The binder covers a patch of helix, strand and loop on an Rrf2 family transcriptional regulator from Gammaproteobacteria, where small hydrophobic side chains lie beside positively charged ones. The binder itself is a 76-residue miniprotein with two helices.

Target sequence: MKTDNKLSSILHVILHLAEHNQAMTSDTLALYLKTNPVVIRRMMAGLRQAGLVVSVKGHGGGWTMAKPLAAISLQDVYQALGSPRLFAQGYRQDAPQCLIEQAVNASLDSAFAEAERQLLQKFNEVNLSDIAADFELRRQQHLLRLENPVATAPQNKEG

Starting binder sequence: HMSLEEKKRIYEELSKLYNKLDDAYLDLDDEVEEEPPSEDREAKKRRMKRLQEMADIVFAYLEYLMEEIKEEEAAQ

Co-folded model of the target and the binder:
């Protein structure tokens, strides 16, 4: 499963929604993410069910954030994706007959479960406001470079 | 076998169907949120589950068509 691509896409959607004071349609969000509007609508269904976005009814409707970014953790977004497997191991045994193999599989299952628990705990410690603040710092530095091209880029070899 | 243009036409029609299913789900969800517990409310929840299941099936076909359209456009 392409969990990393979906998580990144959803975070982009949330950041765009949080930047706007107005509801954004699935068509508009699809343009920003260069994807089909029905894919965005599918993402919004998951986010709505998780209480992260709301649908604005009516003809000029769309999507808005249901809560401030400071109240949303990365784990909340992960759960809105349906809690995909973080460690999707490809080992499939029909029926492990060897007692050594059974013991190894049990130990690996335990280690992966603990690692996943720790990662999800870290996800719970990351708020989307932290991500938005980092994005805003990067955007401000970029804009300063555009306003002062001679001062910041005397090297004409950059392109 | 279907042509690229027929696949795109079907994609558009299934997208409209998906939107109608999702809209119906949202309308029932709003009603359920406002209502006290009752058998009518539980019937609405069961209908919402069926709408979700149909929407899931329709979206699986949309994903299939999206992959096919991408592959055919990249080959040309």
């Amino acid at each position: 499963m392409k969990t990393d691509n979906k998580l990144s896409s959803i975070l982009h959607v949330i950041l765009h929604l949080a930047e706007h004071n107005q509801a954004m349609t699935s068509d508009t969000l699809a343009l920003y993410l260069k994807t089909n509007p029905v894919v965005i609508r599918r993402m919004m269904a998951g986010l709505r069910q998780a209480g992260l976005v709301v649908s604005v009814k009516g003809h000029g409707g769309g999507w808005t954030m249901a809560k401030p970014l400071a109240a949303i953790s990365l784990q909340d977004v992960y759960q809105a994706l349906g809690s995909p497997r973080l460690f999707a191991q490809g080992y499939r045994q029909d029926a492990p007959q060897c007692l050594i193999e059974q013991a190894v599989n049990a130990s690996l299952d335990s280690a992966f479960a603990e690692a996943e628990r720790q990662l999800l705990q870290k996800f719970n410690e990351v708020n989307l406001s932290d991500i938005a603040a980092d994005f805003e710092l990067r955007r401000q530095q970029h804009l300063l470079r555009l306003e002062n091209p001679v001062a910041t880029a005397p090297q004409n070899k950059e392109g | 076998h279907m042509s690229l243009e027929e696949k795109k036409r079907i994609y558009e029609e299934l997208s409209k169907l998906y939107n109608k299913l999702d809209d119906a789900y949202l309308d029932l969800d709003d009603e359920v949120e406002e209502e006290p517990p009752s058998e009518d409310r539980e019937a609405k929840k069961r209908r919402m589950k069926r709408l979700q299941e149909m929407a899931d099936i329709v979206f699986a076909y949309l994903e299939y068509l999206m992959e096919e359209i991408k592959e055919e456009e990249a080959a040309q």

The target's Val38, Val39, Arg41 and Arg42 lie on a helix, with Asn36 in the adjoining loop and Arg48 and Lys57 farther along the chain. Every structure here, and every gain, loss or tie, is a computed estimate rather than a measurement. Each mutant is made from and compared with the template, meaning the best design so far.

## Mutant 1: L62V

Leu62, on the binder's second helix, packs against the target's Val38. Would L62V be expected to raise or lower binding?

Raise it, most likely, and this mutant becomes the template. Val62 only grazes Val38, but the binder's Ser15 now packs against that residue. The shorter side chain may let Val38 settle between the two helices.

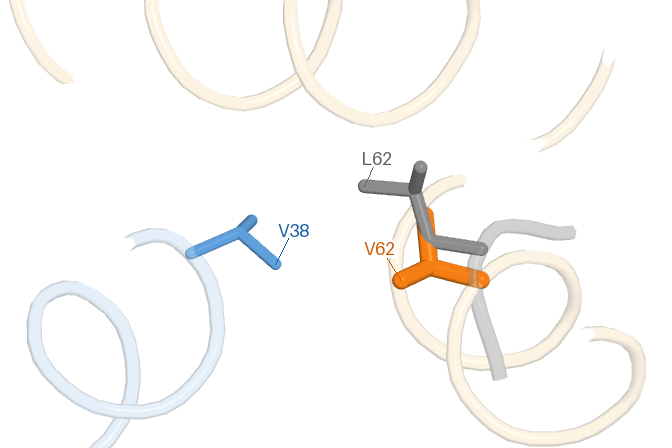
L62V beside Val38, with the old side chain in gray, the new one in orange and the target in blue. Throughout, dashed lines are the polar contacts of just the one model drawn; the discussion ignores those that don't recur across predictions.

## Mutant 2: L26I

Leu26, on the binder's first helix, rests against the target's Arg48 and His59. Is L26I predicted to help, hurt or be neutral?

It helps in the model, and the edit is carried forward. Ile26 keeps Arg48 and leaves His59, while the binder's Asp27 gains a salt bridge to the target's Lys57. Branching closer to the backbone may seat this stretch of helix better for that charge pair.

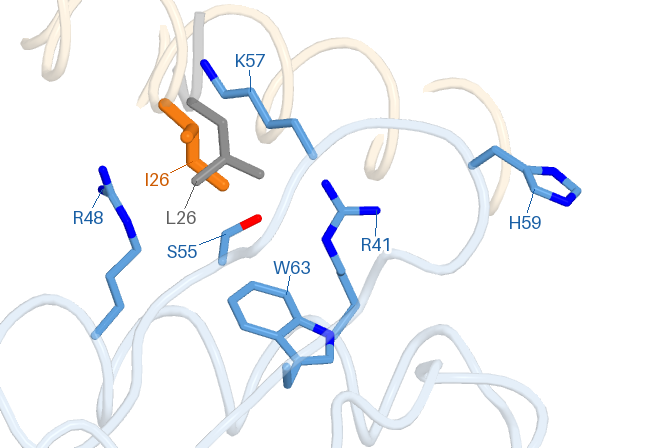
L26I among the target's Arg48, Ser55, Lys57, His59 and Trp63.

## Mutant 3: S15T

The binder's Ser15, on the first helix, lies against the target's Val38. Does S15T damage predicted binding?

It does; predicted binding suffers, and the template stays. Thr15 still touches Val38 and the binder's Asn19 packs against the target's Arg41, but the binder's Phe59 loses the target's Val39. With these particular neighbors, the added methyl group may nudge the second helix out of place.

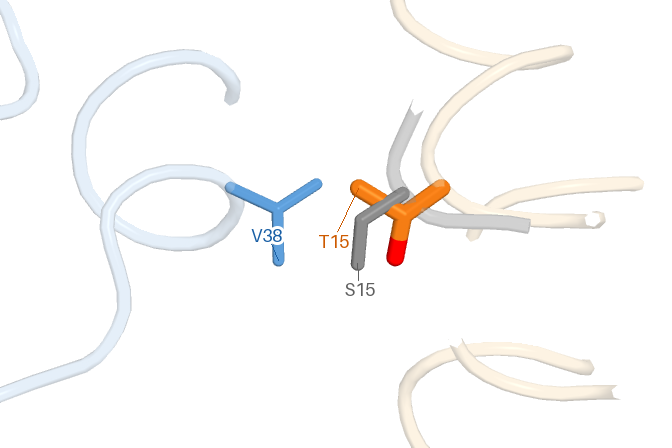
S15T next to the target's Val38.

## Mutant 4: A55L

Ala55, on the binder's second helix, just brushes the target's Arg42. Should A55L strengthen or weaken binding in the model?

Neither; binding is likely unchanged, and the edit is dropped. Leu55 makes no more of Arg42 than alanine does. Elsewhere, the binder's Asn19 hydrogen-bonds to Arg41 and Ile26 reaches the target's Ser55, while Ser15 loses Val38 and Tyr18 loses Arg42. These shifts may cancel out.

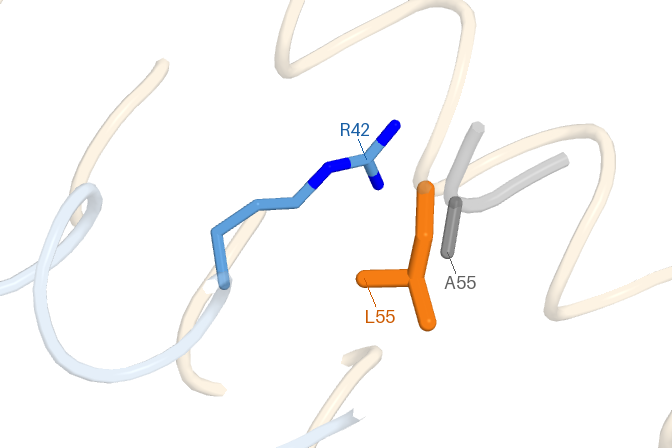
A55L near the target's Arg42.

## Mutant 5: R9A

Arg9, early in the binder's first helix, has no lasting contact with the target. How does R9A rate: helpful, harmful or neutral?

Neutral, by prediction, so Arg9 stays. Alanine makes no contact either, and the lost charge is probably too far from the interface to matter.

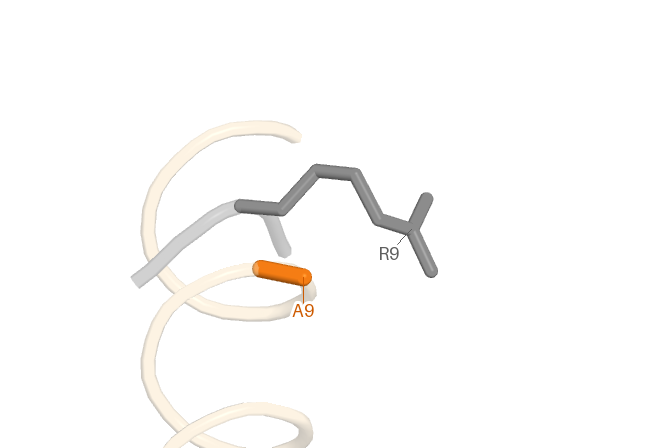
R9A, with no target residue near enough to draw.

## Mutant 6: D23E

Asp23, on the binder's first helix, forms a salt bridge with the target's Arg41. Is D23E expected to harm binding?

It isn't; predicted binding is stable, and the template is unchanged. Glu23 keeps the bridge, and the binder's Asn19 adds packing and a hydrogen bond to Arg41 without evident benefit. A flexible arginine can presumably meet an acid of either length here.

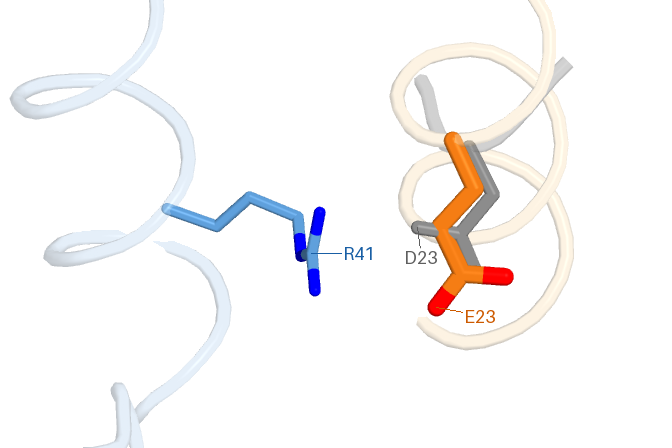
D23E with the target's Arg41.

## Mutant 7: Y25Q

Tyr25, on the binder's first helix, lightly touches the target's Arg48 and Gln49. Relative to the template, would Y25Q be expected to raise or lower binding?

Neither, in all likelihood, so Tyr25 remains. Gln25 skims only Arg48, while the binder's Asn19 packs against Arg41 and Ile26 against the target's Ser55. The ring seems too loosely engaged to be missed.

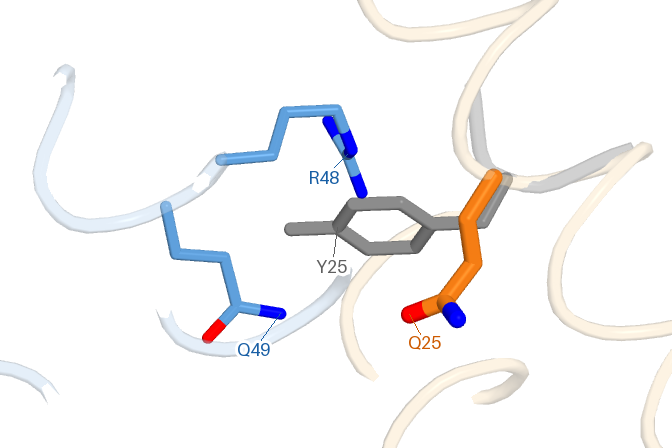
Y25Q near the target's Arg48 and Gln49.

## Mutant 8: Y18F, D22A, D56E, M66S

On the binder's first helix, Tyr18 packs against the target's Val38, Arg41 and Arg42, and Asp22 forms a salt bridge with Arg41. On the second, Asp56 pairs with Arg42 and Met66 covers Val39. Are Y18F, D22A, D56E and M66S together predicted to help, hurt or be neutral?

They hurt predicted binding and are discarded. The binder adopts a different pose, in which Phe18 keeps tyrosine's packing partners, Ala22 touches Arg42, Glu56 pairs with Arg41 instead, and Ser66 has no steady partner. Losing an acid and a hydrophobic contact could explain the decline, but no single edit can be blamed.

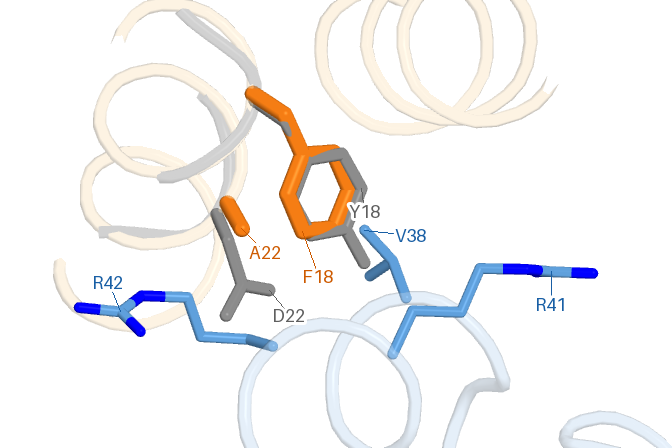
Y18F and D22A with the target's Val38, Arg41 and Arg42, the template binder overlaid on the mutant's pose.

## Mutant 9: D27E

Asp27, on the binder's first helix, pairs with the target's Lys57. Does D27E impair binding in the model?

It doesn't; modelled binding holds steady, and Asp27 is retained. Glu27 loses the salt bridge, while the binder's Ile26 gains the target's Ser55. Either that packing compensates or the bridge is worth little, in which case it may not explain the earlier gain from L26I.

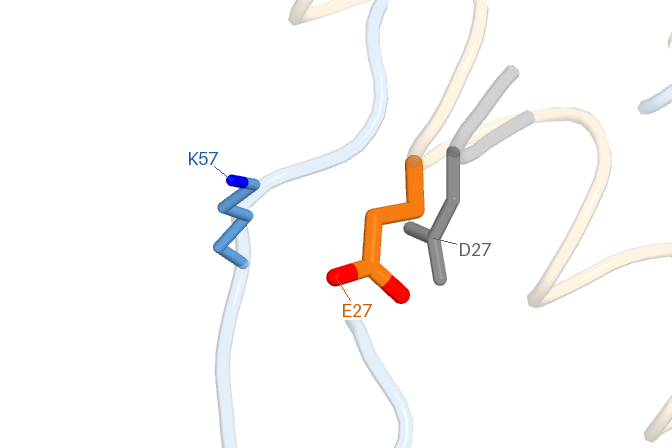
D27E near the target's Lys57.

## Mutant 10: Y11L, S15T, N19A, V58I

On the binder's first helix, Tyr11 hydrogen-bonds to the target's Asn36 and packs against it and Val38. Ser15 touches Val38, and Asn19 grazes Val38 and Arg41. Val58, on the second helix, has no steady target contact. Would Y11L, S15T, N19A and V58I together be expected to raise or lower binding?

Raise it, most likely, and all four enter the template. Leu11 only brushes Asn36, while Thr15 takes over the hydrogen bond and packs against the target's Pro37 and Val38. Ala19 lies against Arg41, and Ile58 makes no steady contact. The binder's Tyr18 gains a hydrogen bond to Arg42, and Ile26 reaches the target's Ser55 and Trp63.

S15T alone is predicted to hurt, so its effect appears to depend on its neighbors. Smaller residues at 11 and 19 may make room for threonine to approach Asn36, though the credit belongs to the set.

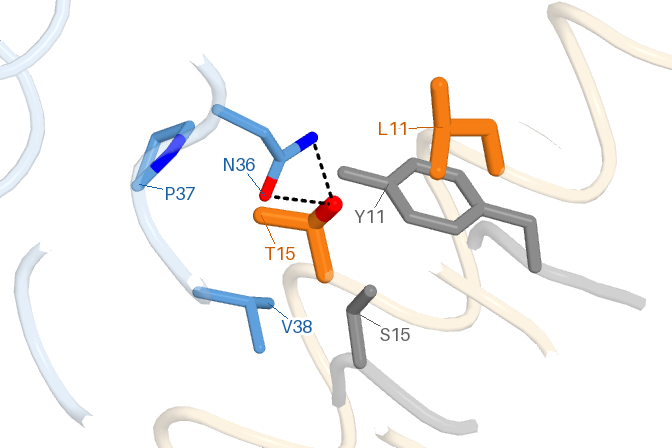
S15T and Y11L beside the target's Asn36, Pro37 and Val38.

## Mutant 11: D22E, D23E, Y25H, M66R

The binder's Asp22 and Asp23 both pair with the target's Arg41, Tyr25 skims Arg48 and Gln49, and Met66 packs against Asn36 and Val39. Do D22E, D23E, Y25H and M66R together rate as helpful, harmful or neutral in the model?

Very harmful to predicted binding, and they are rejected. The model finds no reliable placement for the binder, so there are no new contacts to read. D23E alone is tolerated on an earlier template, which casts suspicion on the others. Arg66, for example, would bring positive charge to a hydrophobic spot on an already basic surface.

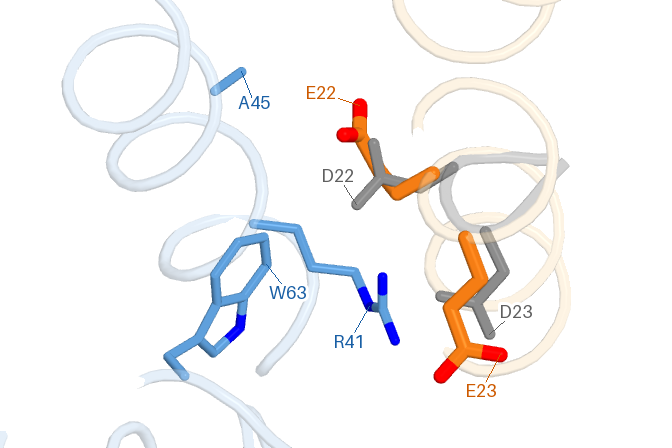
D22E and D23E near the target's Arg41, Ala45 and Trp63, with the mutant overlaid on the template's pose.

## Mutant 12: Y18W, D23Q, D30Q, A55Y

The binder's Tyr18 lies against the target's Val38, Arg41 and Arg42, hydrogen-bonding to the last. Asp23 pairs with Arg41, Asp30 pairs with Arg48, and Ala55 grazes Arg42. Do Y18W, D23Q, D30Q and A55Y together damage predicted binding?

They do, severely, and none is kept. How the binder would sit is again uncertain. Glutamine lacks the charge for a salt bridge, and larger rings may crowd Arg42, but these possible causes cannot be separated.

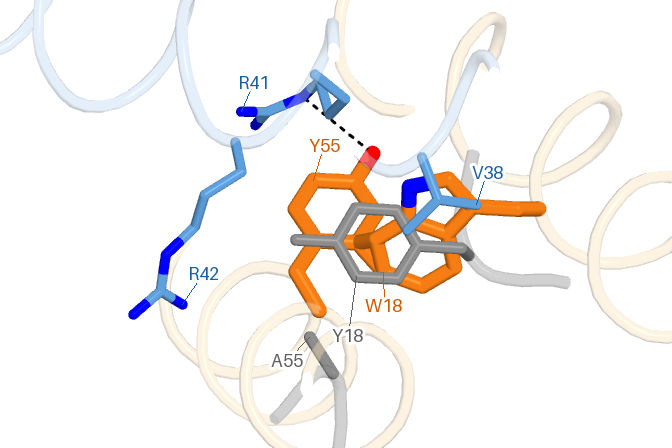
Y18W and A55Y around the target's Val38, Arg41 and Arg42.

## Mutant 13: R50E

Arg50, on the binder's second helix, has no steady partner on the target. Is R50E expected to increase or decrease binding?

Neither; it would likely leave binding as it is, and it is not adopted. Glu50 finds no partner either. Negative charge seems to offer little unless it lies within reach of the target's basic residues.

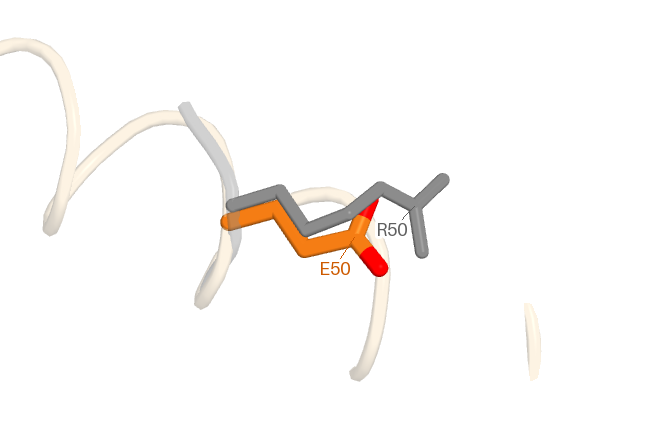
R50E, with no target residue close enough to show.

## Mutant 14: Y18L

The binder's Tyr18 spans the target's Val38, Arg41 and Arg42, with a hydrogen bond to Arg42. Is Y18L predicted to help, hurt or be neutral?

It hurts predicted binding greatly, so tyrosine stays. Leu18 makes only faint contact with Val38. The binder's Thr15 loses its hydrogen bond to Asn36 and its packing against Pro37, and Asp22 switches from Arg41 to Arg42. New hydrogen bonds from the binder's Tyr25 and Gln52 to the target's Gln49 do not compensate.

This lone edit isolates Tyr18. Its flat ring probably supports both arginine side chains and holds the helix in register, which leucine cannot do.

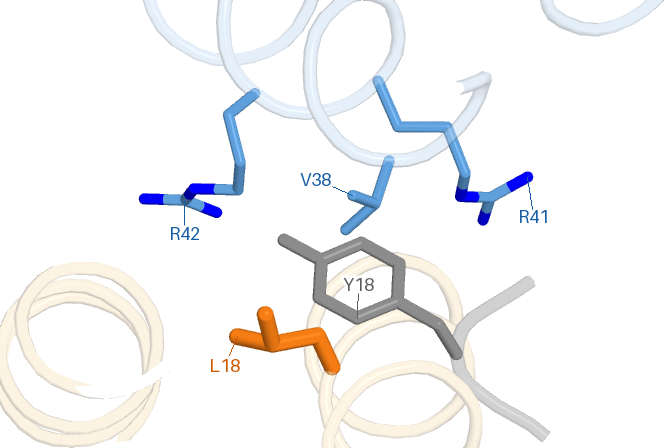
Y18L with the target's Val38, Arg41 and Arg42.

## Mutant 15: E39G

Glu39, at the start of the binder's second helix, has no regular contact with the target. Is E39G expected to weaken binding?

It isn't; predicted binding is stable, and the template stands. Gly39 makes no contact either. Glycine often destabilizes helices, but may cost little at a helix end away from the interface.

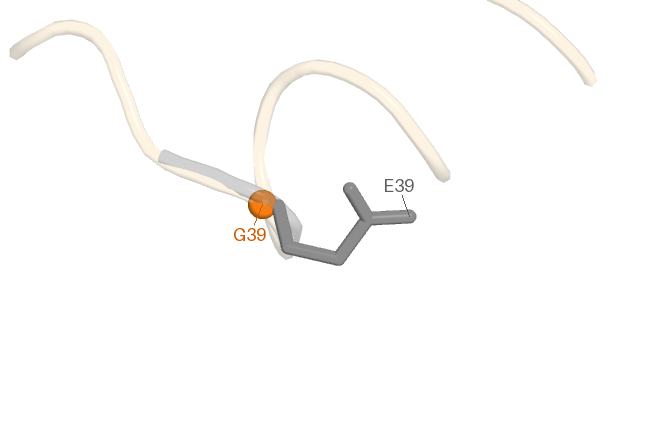
E39G, with no target residue nearby to draw.

## Mutant 16: A55L

The binder's Ala55 still just touches the target's Arg42. On the present template, would A55L be expected to raise or lower binding?

Neither, most likely, and alanine stays. Leu55 again only brushes Arg42. The same result on two templates suggests an edge position, where leucine fits but finds little to cover.

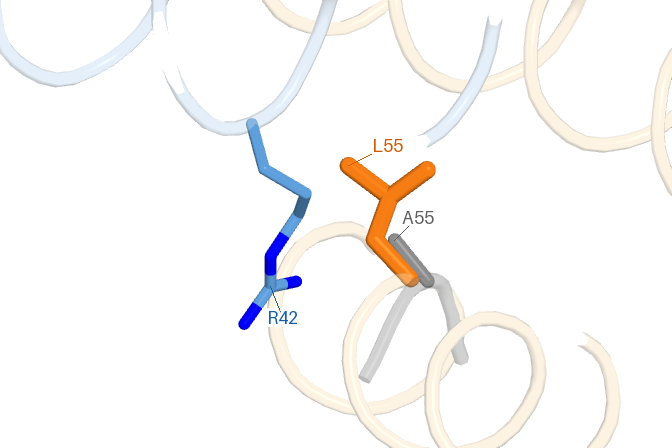
A55L beside the target's Arg42.

## Mutant 17: E35Q

Glu35, in the loop between the binder's helices, makes no lasting target contact. How does E35Q rate in the model: helpful, harmful or neutral?

Neutral for predicted binding, and it is set aside. Gln35 also stays clear of the target, so removing the charge presumably breaks no pairing across the interface.

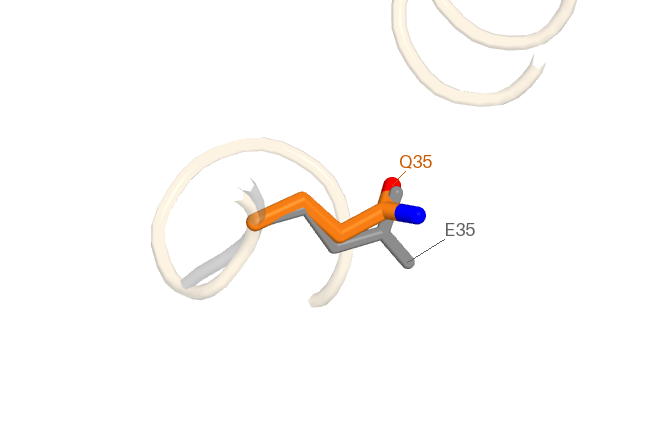
E35Q, with no target residue within drawing range.

## Mutant 18: E34A

Glu34 ends the binder's first helix and has no steady target contact. Does E34A damage modelled binding?

It doesn't; the prediction is about the same, and Glu34 remains. Ala34 has no partner either, suggesting that this acid, like its neighbor, lies outside the binding face.

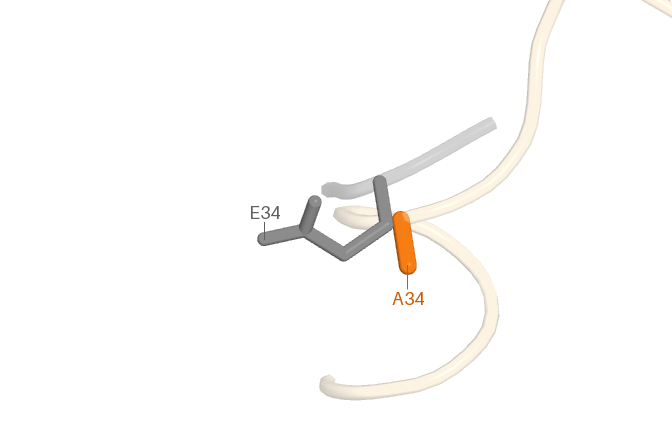
E34A, with no target residue close enough to appear.

## Mutant 19: A19M, I26S, A55W, F59V

The binder's Ala19 packs against the target's Arg41, and Ile26 against Arg48, Ser55 and Trp63. On the binder's second helix, Ala55 skims Arg42, and Phe59 covers Val38, Val39 and Arg42. Would A19M, I26S, A55W and F59V together be expected to raise or lower binding?

Lower it sharply, by prediction, so the template is kept. Met19 touches Pro37 and Arg41, but Ser26 and Trp55 have no steady partners, and Val59 retains only Arg42. The binder also loses Tyr18's hydrogen bond to Arg42, Asp27's bridge to Lys57 and Asp29's packing against Arg48. Stripping hydrophobic cover from two separate patches is a plausible cause, although no edit is isolated.

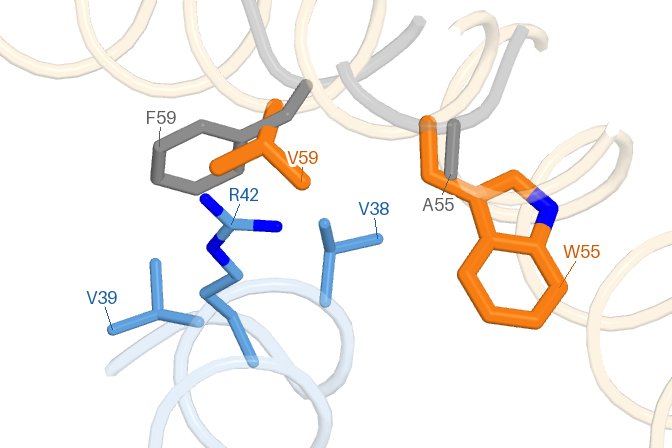
F59V and A55W near the target's Val38, Val39 and Arg42.

## The best design

Mutant 10 is the best overall, carrying L62V, L26I, Y11L, S15T, N19A and V58I. It is predicted to bind far better than the starting design, and its interface is modelled with confidence.

Final binder sequence: HMSLEEKKRILEELTKLYAKLDDAYIDLDDEVEEEPPSEDREAKKRRMKRLQEMADIIFAYVEYLMEEIKEEEAAQ

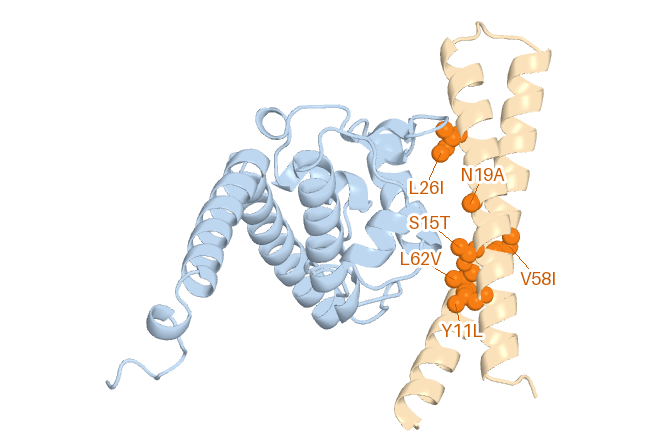
The whole final complex, with the target in pale blue, the binder in pale orange and the side chains that differ from the start as orange spheres.

## What this target wants

The predictions favor an aromatic ring at binder position 18, lying across the target's Val38, Arg41 and Arg42. Tyrosine, which also hydrogen-bonds to Arg42, has the best support. Around the target's Val38 and Val39, they favor hydrophobic cover from Phe59, Met66 and a compact Val62, and Ile26 suits the patch formed by Arg48, Ser55 and Trp63. Thr15 links to the target's Asn36, but is favored only in the company of Leu11, Ala19 and Ile58.

The favored design also sets acids opposite the target's positive charges: Asp22 and Asp23 at Arg41, Asp56 at Arg42, Asp29 and Asp30 at Arg48, and Asp27 at Lys57. Glutamate is tolerated at 23 and 27, and the Lys57 bridge appears dispensable. The single edits at binder positions 9, 25, 34, 35, 39, 50 and 55 make little predicted difference.

The predictions argue most clearly against trading Tyr18's ring for leucine. With less certainty, because those edits come in groups, they also argue against shrinking Ile26 or Phe59, putting polar or charged residues at 66, placing large rings at 55, and removing the acids that face the target's arginines.